Designing a minibinder against bacterial GrpE

The starting design is a helical minibinder of 94 residues that rests its second and third helices against a helical surface of the bacterial protein GrpE. Every structure and binding outcome described here is computed, not measured.

Target sequence: MQREKEEQTRYANESFMRELLPVIDNLERALEHSEPGADQGGLQEGLNMTLKGFLDTLTRFGCTPVETAGKPFNPNFHEAVSQEESADHEPNTVLRELQKGYMLKERLLRPAMVLVSKRTSQQDNATREKTTAKTAEANSGEVKIKVKKG

Starting design: MARELYEALRRAEERPEELERRLRRFRERLERLEERLEEVDPEQRELLFFLVAAVLIAVEIEMRRSGGGSPAVRREIAELRRRGERYYREVFGQ

Structure prediction before any mutation:
């Protein structure tokens, strides 16, 4: 009873938080398109600091970004928009975040939209080499089997 | 040359109307959120304060880039500023 009430309170504002996410995206996009060094009286720095205060407050509510950079792709938290071959990463690794995802405590509010790596020909060859290495050791006792059968 | 100047002036005239529409949509979203605040705690007003502050700063950047705003845009800015000040007082002044 008490635990159920606390869980309902923790998630009571899910709809409210979800309504805020597109506005955050637009503000971050505005900051990304600002020219470095073209700060008009500190307005861009002011926007950055204000947005930081907002995100810090979200964290206090348990609303945090989904982890993306360098992580394995996880369909429970990520939505892959496109794939790209990468020799520098294992297959199905998140290469880039295209839109932030967010958690509210343990619940997903929105998945992160990401670009993921895919297999290269070299990785396919390495997989094939491992598969062929297994067969050599099992056959050393075949003479013993023939004697027993016979 | 004259064609390029005409196109620039035309773009400048269109920006104030687009900014007005964006501010009106944001105000309408804010009003819907406020209707729900009767059931939520004061800490959500802190989120609304920072959100309004960030929007106002972004609008100022846009107005400096485009050469200012219409009277309708200025009215929306004044309304947002009043709401942000109210949120600030409710969170930090109480």
């Amino acid at each position: 009873m008490q635990r159920e009430k606390e869980e309902q309170t923790r998630y009571a504002n899910e709809s409210f938080m979800r309504e805020l996410l597109p506005v955050i995206d637009n503000l971050e996009r505005a900051l990304e398109h600002s020219e470095p060094g073209a700060d008009q009286g500190g307005l861009q720095e002011g926007l950055n600091m204000t947005l930081k205060g907002f995100l810090d407050t979200l964290t206090r509510f348990g609303c945090t970004p989904v982890e993306t950079a360098g992580k394995p792709f996880n369909p429970n938290f990520h939505e892959a928009v496109s794939q790209e071959e990468s020799a520098d990463h294992e297959p199905n690794t998140v290469l880039r975040e295209l839109q932030k995802g967010y958690m509210l405590k343990e619940r997903l509010l929105r998945p992160a939209m990401v670009l993921v790596s895919k297999r290269t020909s070299q990785q396919d060859n390495a997989t094939r080499e491992k598969t062929t290495a297994k067969t050599a050791e099992a056959n050393s006792g075949e003479v013993k089997i023939k004697v027993k059968k016979g | 040359m004259a064609r390029e100047l005409y196109e620039a002036l035309r773009r400048a005239e269109e920006r104030p109307e687009e900014l007005e529409r964006r501010l009106r949509r944001f105000r309408e979203r804010l009003e819907r959120l406020e209707e729900r605040l009767e059931e939520v705690d004061p800490e959500q007003r802190e989120l609304l304060f920072f959100l309004v502050a960030a929007v106002l700063i972004a609008v100022e950047i846009e107005m400096r880039r485009s050469g200012g705003g219409s009277p309708a845009v200025r009215r929306e800015i004044a309304e947002l500023r009043r709401r942000g000040e109210r949120y600030y007082r409710e969170v930090f002044g109480q």

The binder's third helix lays Leu47, Phe50, Leu51, Ile57 and Ile61 along a largely hydrophobic strip, while its second helix meets target Ser15, Phe16 and Glu19. Each candidate modifies the parent sequence, the best design so far, and its replacements are kept only if it is predicted to bind better.

What does L33F/L47K do, given that binder Leu33 touches target Phe16 and Glu19, and binder Leu47 sits among target Phe16, Met17, Leu20, Phe54, Thr57, Leu58 and Phe61? The candidate is predicted to bind far worse. It cannot be placed reliably, so its contacts are unknown. Burying a charged lysine among hydrophobic side chains is the likely cost, though the bulkier Phe33 may contribute.

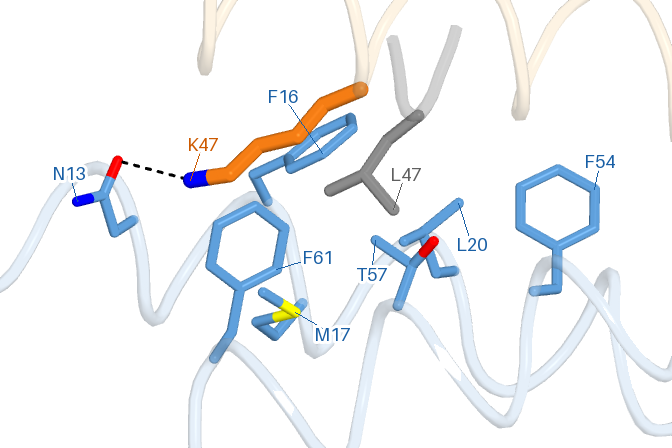
L47K beside target Phe16, Met17, Leu20, Phe54 and Phe61, with the old side chain gray, the new one orange and target residues blue. In every panel, a dashed line is a polar contact in that particular model; the text counts only contacts that most of the models share.

How does L33M/Q44D fare, changing the same Leu33 along with binder Gln44, which hydrogen-bonds to target Asn13 and touches Phe16? The pair is predicted to diminish binding, and no dependable arrangement emerges. Aspartate is shorter than glutamine and cannot donate a side-chain hydrogen bond, which may matter, but its effect cannot be separated from the methionine's.

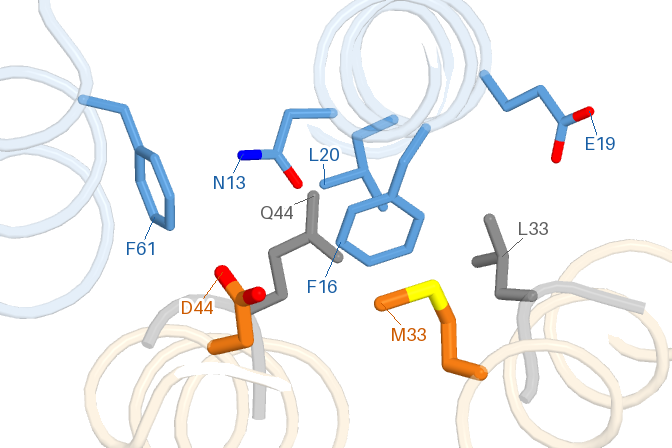
L33M/Q44D with target Asn13, Phe16, Glu19, Leu20 and Phe61.

What follows from V40I/G84K, where binder Val40 only grazes target Asn13 and Gly84, in the fourth helix, makes no lasting contact? These replacements are predicted to boost binding greatly, and both enter the parent sequence. Ile40 rests against target Ala12 and Phe16, while binder Gln44 gains target Phe61 and binder Ala54 gains target Thr50. Isoleucine's extra carbon plausibly fills a gap. Lys84 stays off the target but may steady its helix, so the credit could be shared.

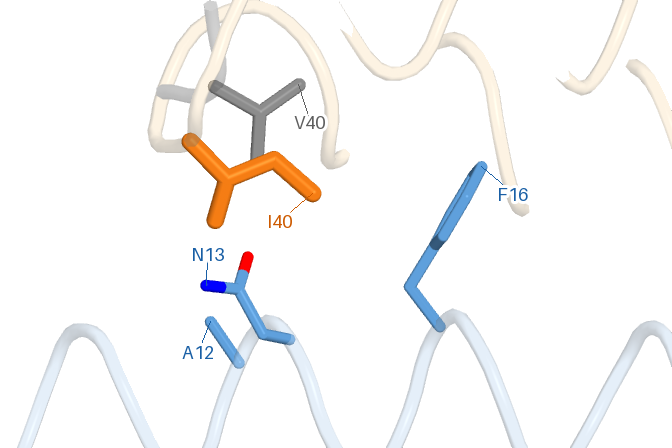
V40I with target Ala12, Asn13 and Phe16.

What about R22A/G93A, when neither binder Arg22, in the second helix, nor Gly93, in the tail, consistently touches the target? This candidate is predicted to bind better and becomes the parent sequence. Neither alanine makes a steady contact, but binder Ala2 and Leu5 gain backbone hydrogen bonds to target Asn26, and binder Ala54 leaves target Leu27. The effect seems indirect, and the contacts do not reveal its cause.

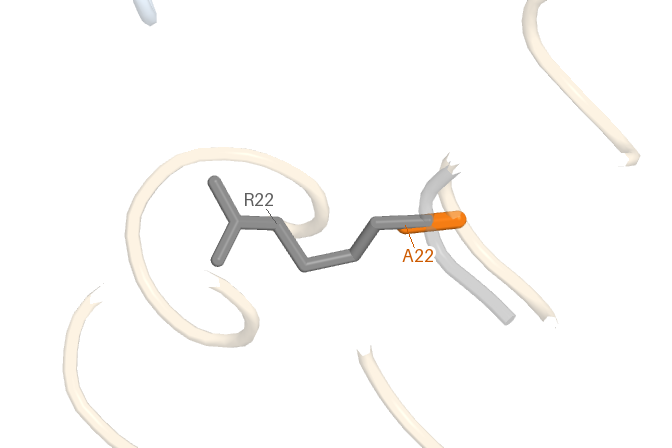
R22A, with no target residue near enough to draw.

How does binding respond to M1W/E43K, where the backbone of binder Met1 hydrogen-bonds to target Asn26 and binder Glu43 just brushes target Phe61? The pair is predicted to diminish binding sharply. Trp1 lies against target Val23, while Lys43 remains marginal. Binder Leu5 and Tyr6 lose their backbone bonds to Asn26, suggesting that the large ring draws the N-terminus out of position, although the charge reversal could also count.

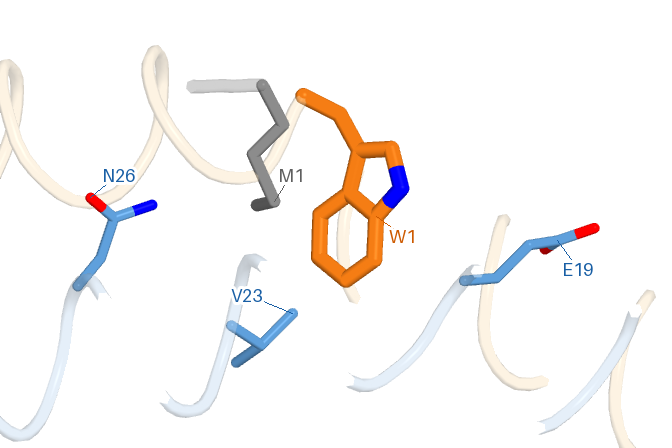
M1W with target Glu19, Val23 and Asn26.

What happens with R3A/I57Y, given that binder Arg3 lies against the like-charged target Arg29, and binder Ile57 against target Leu43 and Leu47? The candidate is predicted to bind worse. Ala3 hardly reaches target Asn26, and Tyr57 keeps both leucines while adding target Gly46. Binder Leu5 and Tyr6 again lose their bonds to Asn26, which may outweigh any relief of charge repulsion.

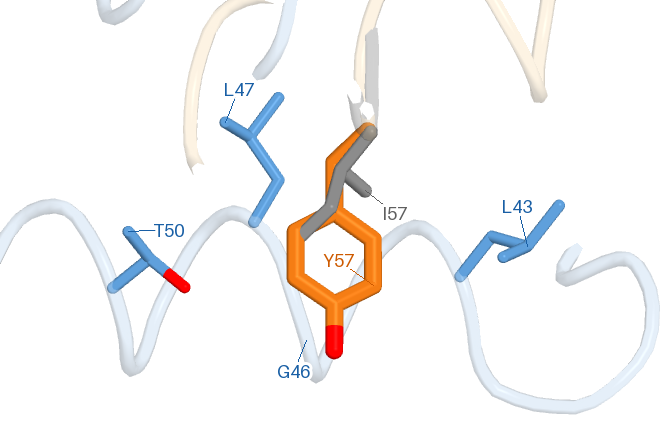
I57Y with target Leu43, Gly46, Leu47 and Thr50.

Where does F50W/A54G lead, with binder Phe50 covering target Gly53, Phe54 and Thr57, and binder Ala54 touching target Thr50? Predicted binding is about the same, so the parent sequence stays. Trp50 adds contact with Thr50 and a hydrogen bond to Thr57, while Gly54 makes only glancing contacts. The binder shifts, trading some bonds to target Asn26 for bonds to Glu19 and Asn13. The larger ring may make up for the lost methyl group.

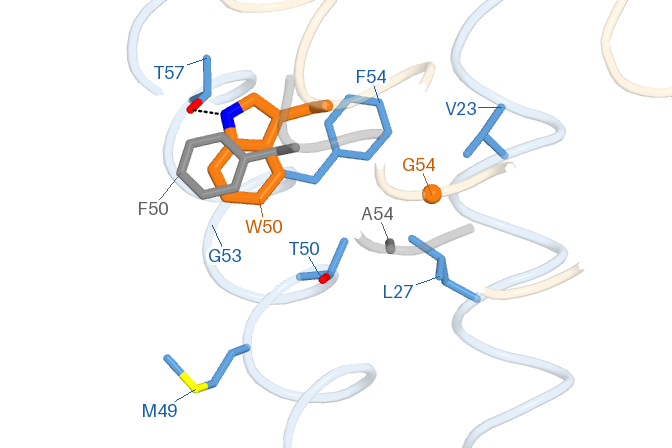
F50W/A54G with target Val23, Leu27, Thr50, Gly53, Phe54 and Thr57.

What is the effect of Y6F/F50Y, which removes a hydroxyl from binder Tyr6, lying along target Asn26, Arg29, Ala30 and His33, and adds one to binder Phe50, over target Gly53? This candidate is predicted to bind much worse. Phe6 touches only target Val23 and Asn26, and Tyr50 exchanges target Thr57 for Thr50. The binder's N-terminus loses several bonds to Asn26, a plausible cost that either replacement could cause.

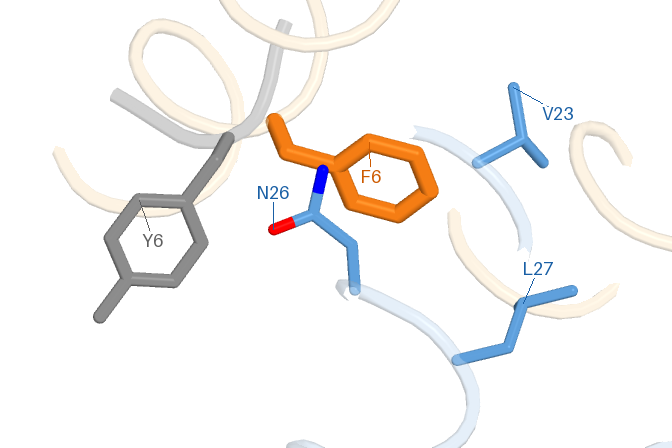
Y6F with target Val23, Asn26 and Leu27, the old binder overlaid on the new pose.

How does R3K/L47A compare, keeping a positive charge beside target Arg29 while shortening binder Leu47 in its hydrophobic pocket? It is predicted to diminish binding greatly. Lys3 only skims target Asn26 and Arg29. Ala47 touches target Phe16, Phe54 and Phe61 but misses Met17, Leu20, Thr57 and Leu58, and binder Ile40 loses target Asn13 and Phe16. An underfilled pocket is the likeliest explanation.

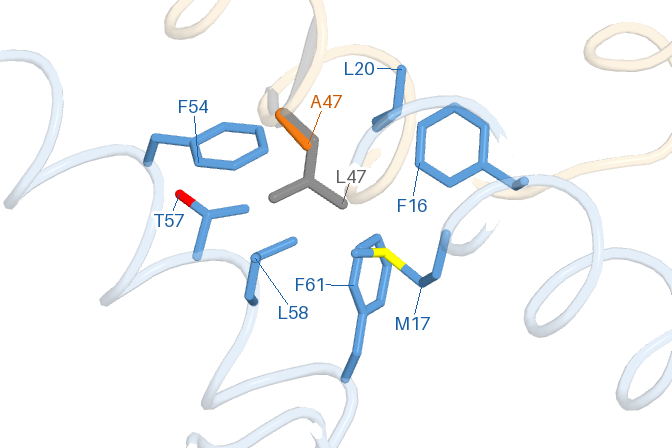
L47A with target Phe16, Met17, Leu20, Phe54, Leu58 and Phe61.

What comes of R36M/I40T, where binder Arg36 hydrogen-bonds to target Ser15 and forms a salt bridge with Glu19, and binder Ile40 meets target Thr9, Ala12, Asn13 and Phe16? The candidate is predicted to bind worse. Met36 touches target Ser15, Phe16 and Glu19 without the polar bonds, and Thr40 loses Thr9. Both probably suit their surroundings less well, since methionine offers no charge and threonine less hydrophobic surface.

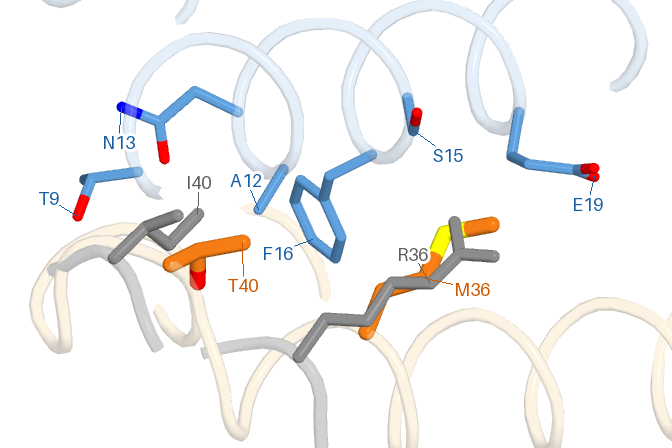
R36M/I40T with target Thr9, Ala12, Asn13, Ser15, Phe16 and Glu19.

What does Y6L/I61V do, replacing the binder ring that spans target Asn26 to His33 and trimming binder Ile61, which meets target Leu43 and Gln44? It is predicted to bind far worse. Leu6 contacts target Asn26 and Leu27, Val61 retains only Leu43, and binder Ala2 and Leu5 lose their bonds to Asn26. Reduced coverage at both sites may be responsible.

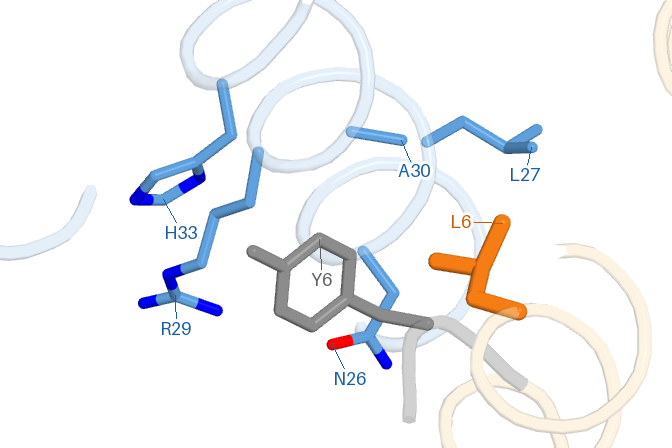
Y6L with target Asn26, Leu27, Arg29, Ala30 and His33.

And L5V/Y6L, which pairs that same tyrosine replacement with a change to binder Leu5, a neighbor and backbone bonding partner of target Asn26? Together they are predicted to diminish binding severely, leaving no trustworthy placement. Valine favors helices less than leucine does and may compound the loss of the ring.

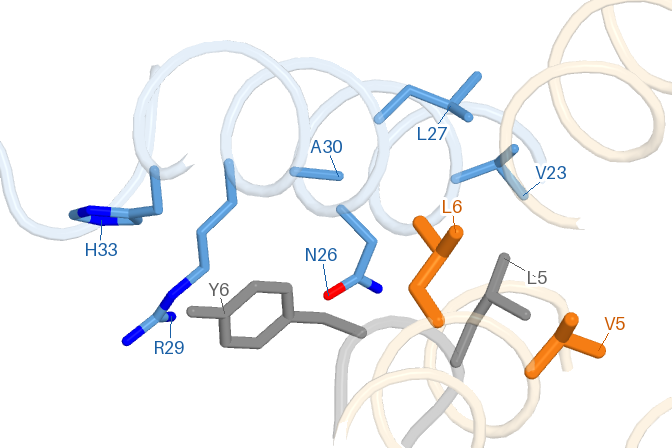
L5V/Y6L with target Val23, Asn26, Leu27, Arg29, Ala30 and His33.

How does I40D/E46H fare, with binder Ile40 beside target Ala12 and Phe16, and binder Glu46 hydrogen-bonded to target Thr57 and salt-bridged to Arg60? The candidate is predicted to bind much worse. Asp40 makes no lasting contact, and His46 touches Thr57 but offers Arg60 a hydrogen bond in place of the salt bridge. Lost hydrophobic contact and lost charge pairing probably both matter.

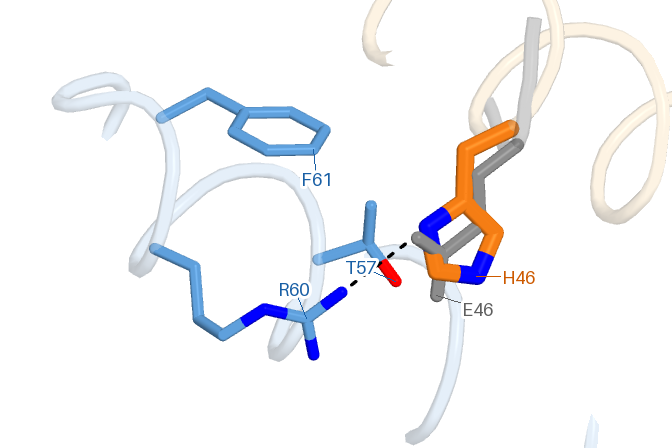
E46H with target Thr57, Arg60 and Phe61.

What results from F50S/L51M, given that binder Phe50 and Leu51 both contact target Phe54, and the leucine also reaches target Val23? The pair is predicted to diminish binding greatly, and the complex cannot be modelled with confidence. Small, polar serine probably uncovers the surface that the ring shields, while methionine's share is unknown.

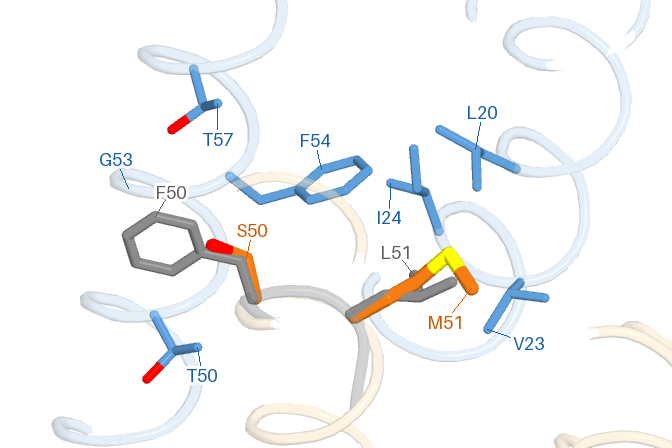
F50S/L51M overlaid on the parent's pose, with target Leu20, Val23, Gly53, Phe54 and Thr57.

What about Y6F/I40A, altering the binder tyrosine that reaches target His33 and the binder isoleucine that meets target Phe16? This candidate is predicted to bind far worse. Phe6 keeps target Asn26, Arg29 and Ala30 but loses His33 and its backbone bond, while Ala40 has no steady contact. Alanine seems too short for its site, though the missing hydroxyl may also contribute.

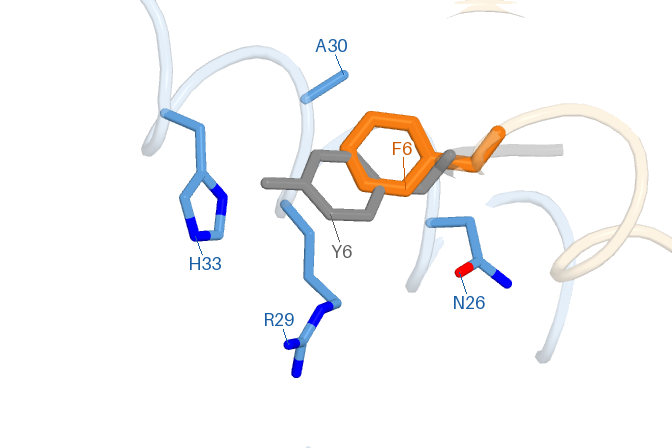
Y6F with target Asn26, Arg29, Ala30 and His33.

How does binding respond to F26L/L47E, where binder Phe26 touches target Val23 and binder Leu47 occupies the pocket around target Leu20 and Phe54? The replacements are predicted to diminish it steeply, with no reliable bound arrangement. As with lysine, burying a charge at position 47 is the probable penalty, although the loss of Phe26 is not tested separately.

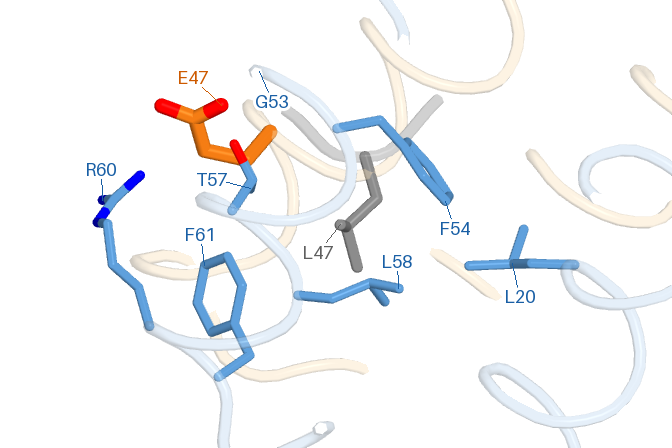
L47E overlaid on the parent's pose, with target Leu20, Phe54, Thr57, Leu58, Arg60 and Phe61.

The best design carries R22A/V40I/G84K/G93A. It has a confidently modelled interface and is predicted to bind far better than the start.

Final design: MARELYEALRRAEERPEELERALRRFRERLERLEERLEEIDPEQRELLFFLVAAVLIAVEIEMRRSGGGSPAVRREIAELRRRKERYYREVFAQ

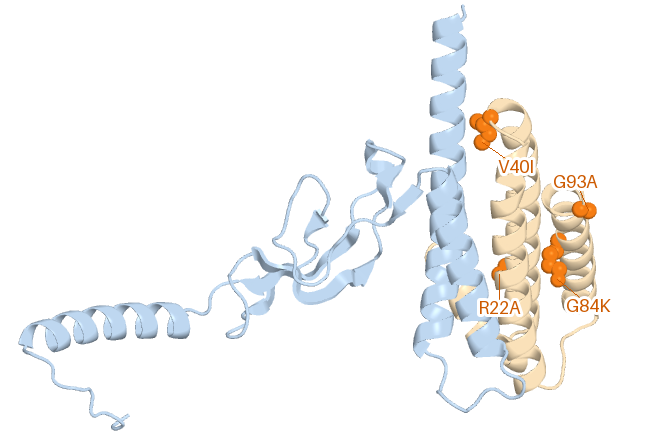
The final complex, with the target pale blue, the binder pale orange and side chains that differ from the start as orange spheres.

Against GrpE, the predictions favor a well-filled hydrophobic core with polar partners at its edge, though paired replacements make each position's role an inference. On the binder, that means leucine at 47 for the pocket around target Leu20, Phe54 and Phe61, isoleucine at 40 beside target Ala12 and Phe16, and an aromatic ring at 50 over target Gly53. Phenylalanine serves there, as does tryptophan when paired with Gly54.

At the edge, the predictions favor binder Arg36 facing target Ser15 and Glu19, binder Gln44 facing target Asn13, and binder Glu46 facing target Thr57 and Arg60. They also favor tyrosine at binder position 6, with the N-terminal backbone bonded to target Asn26. They argue against charged or small side chains at 40 and 47, serine at 50, and changes that loosen the N-terminus without adding compensating contacts.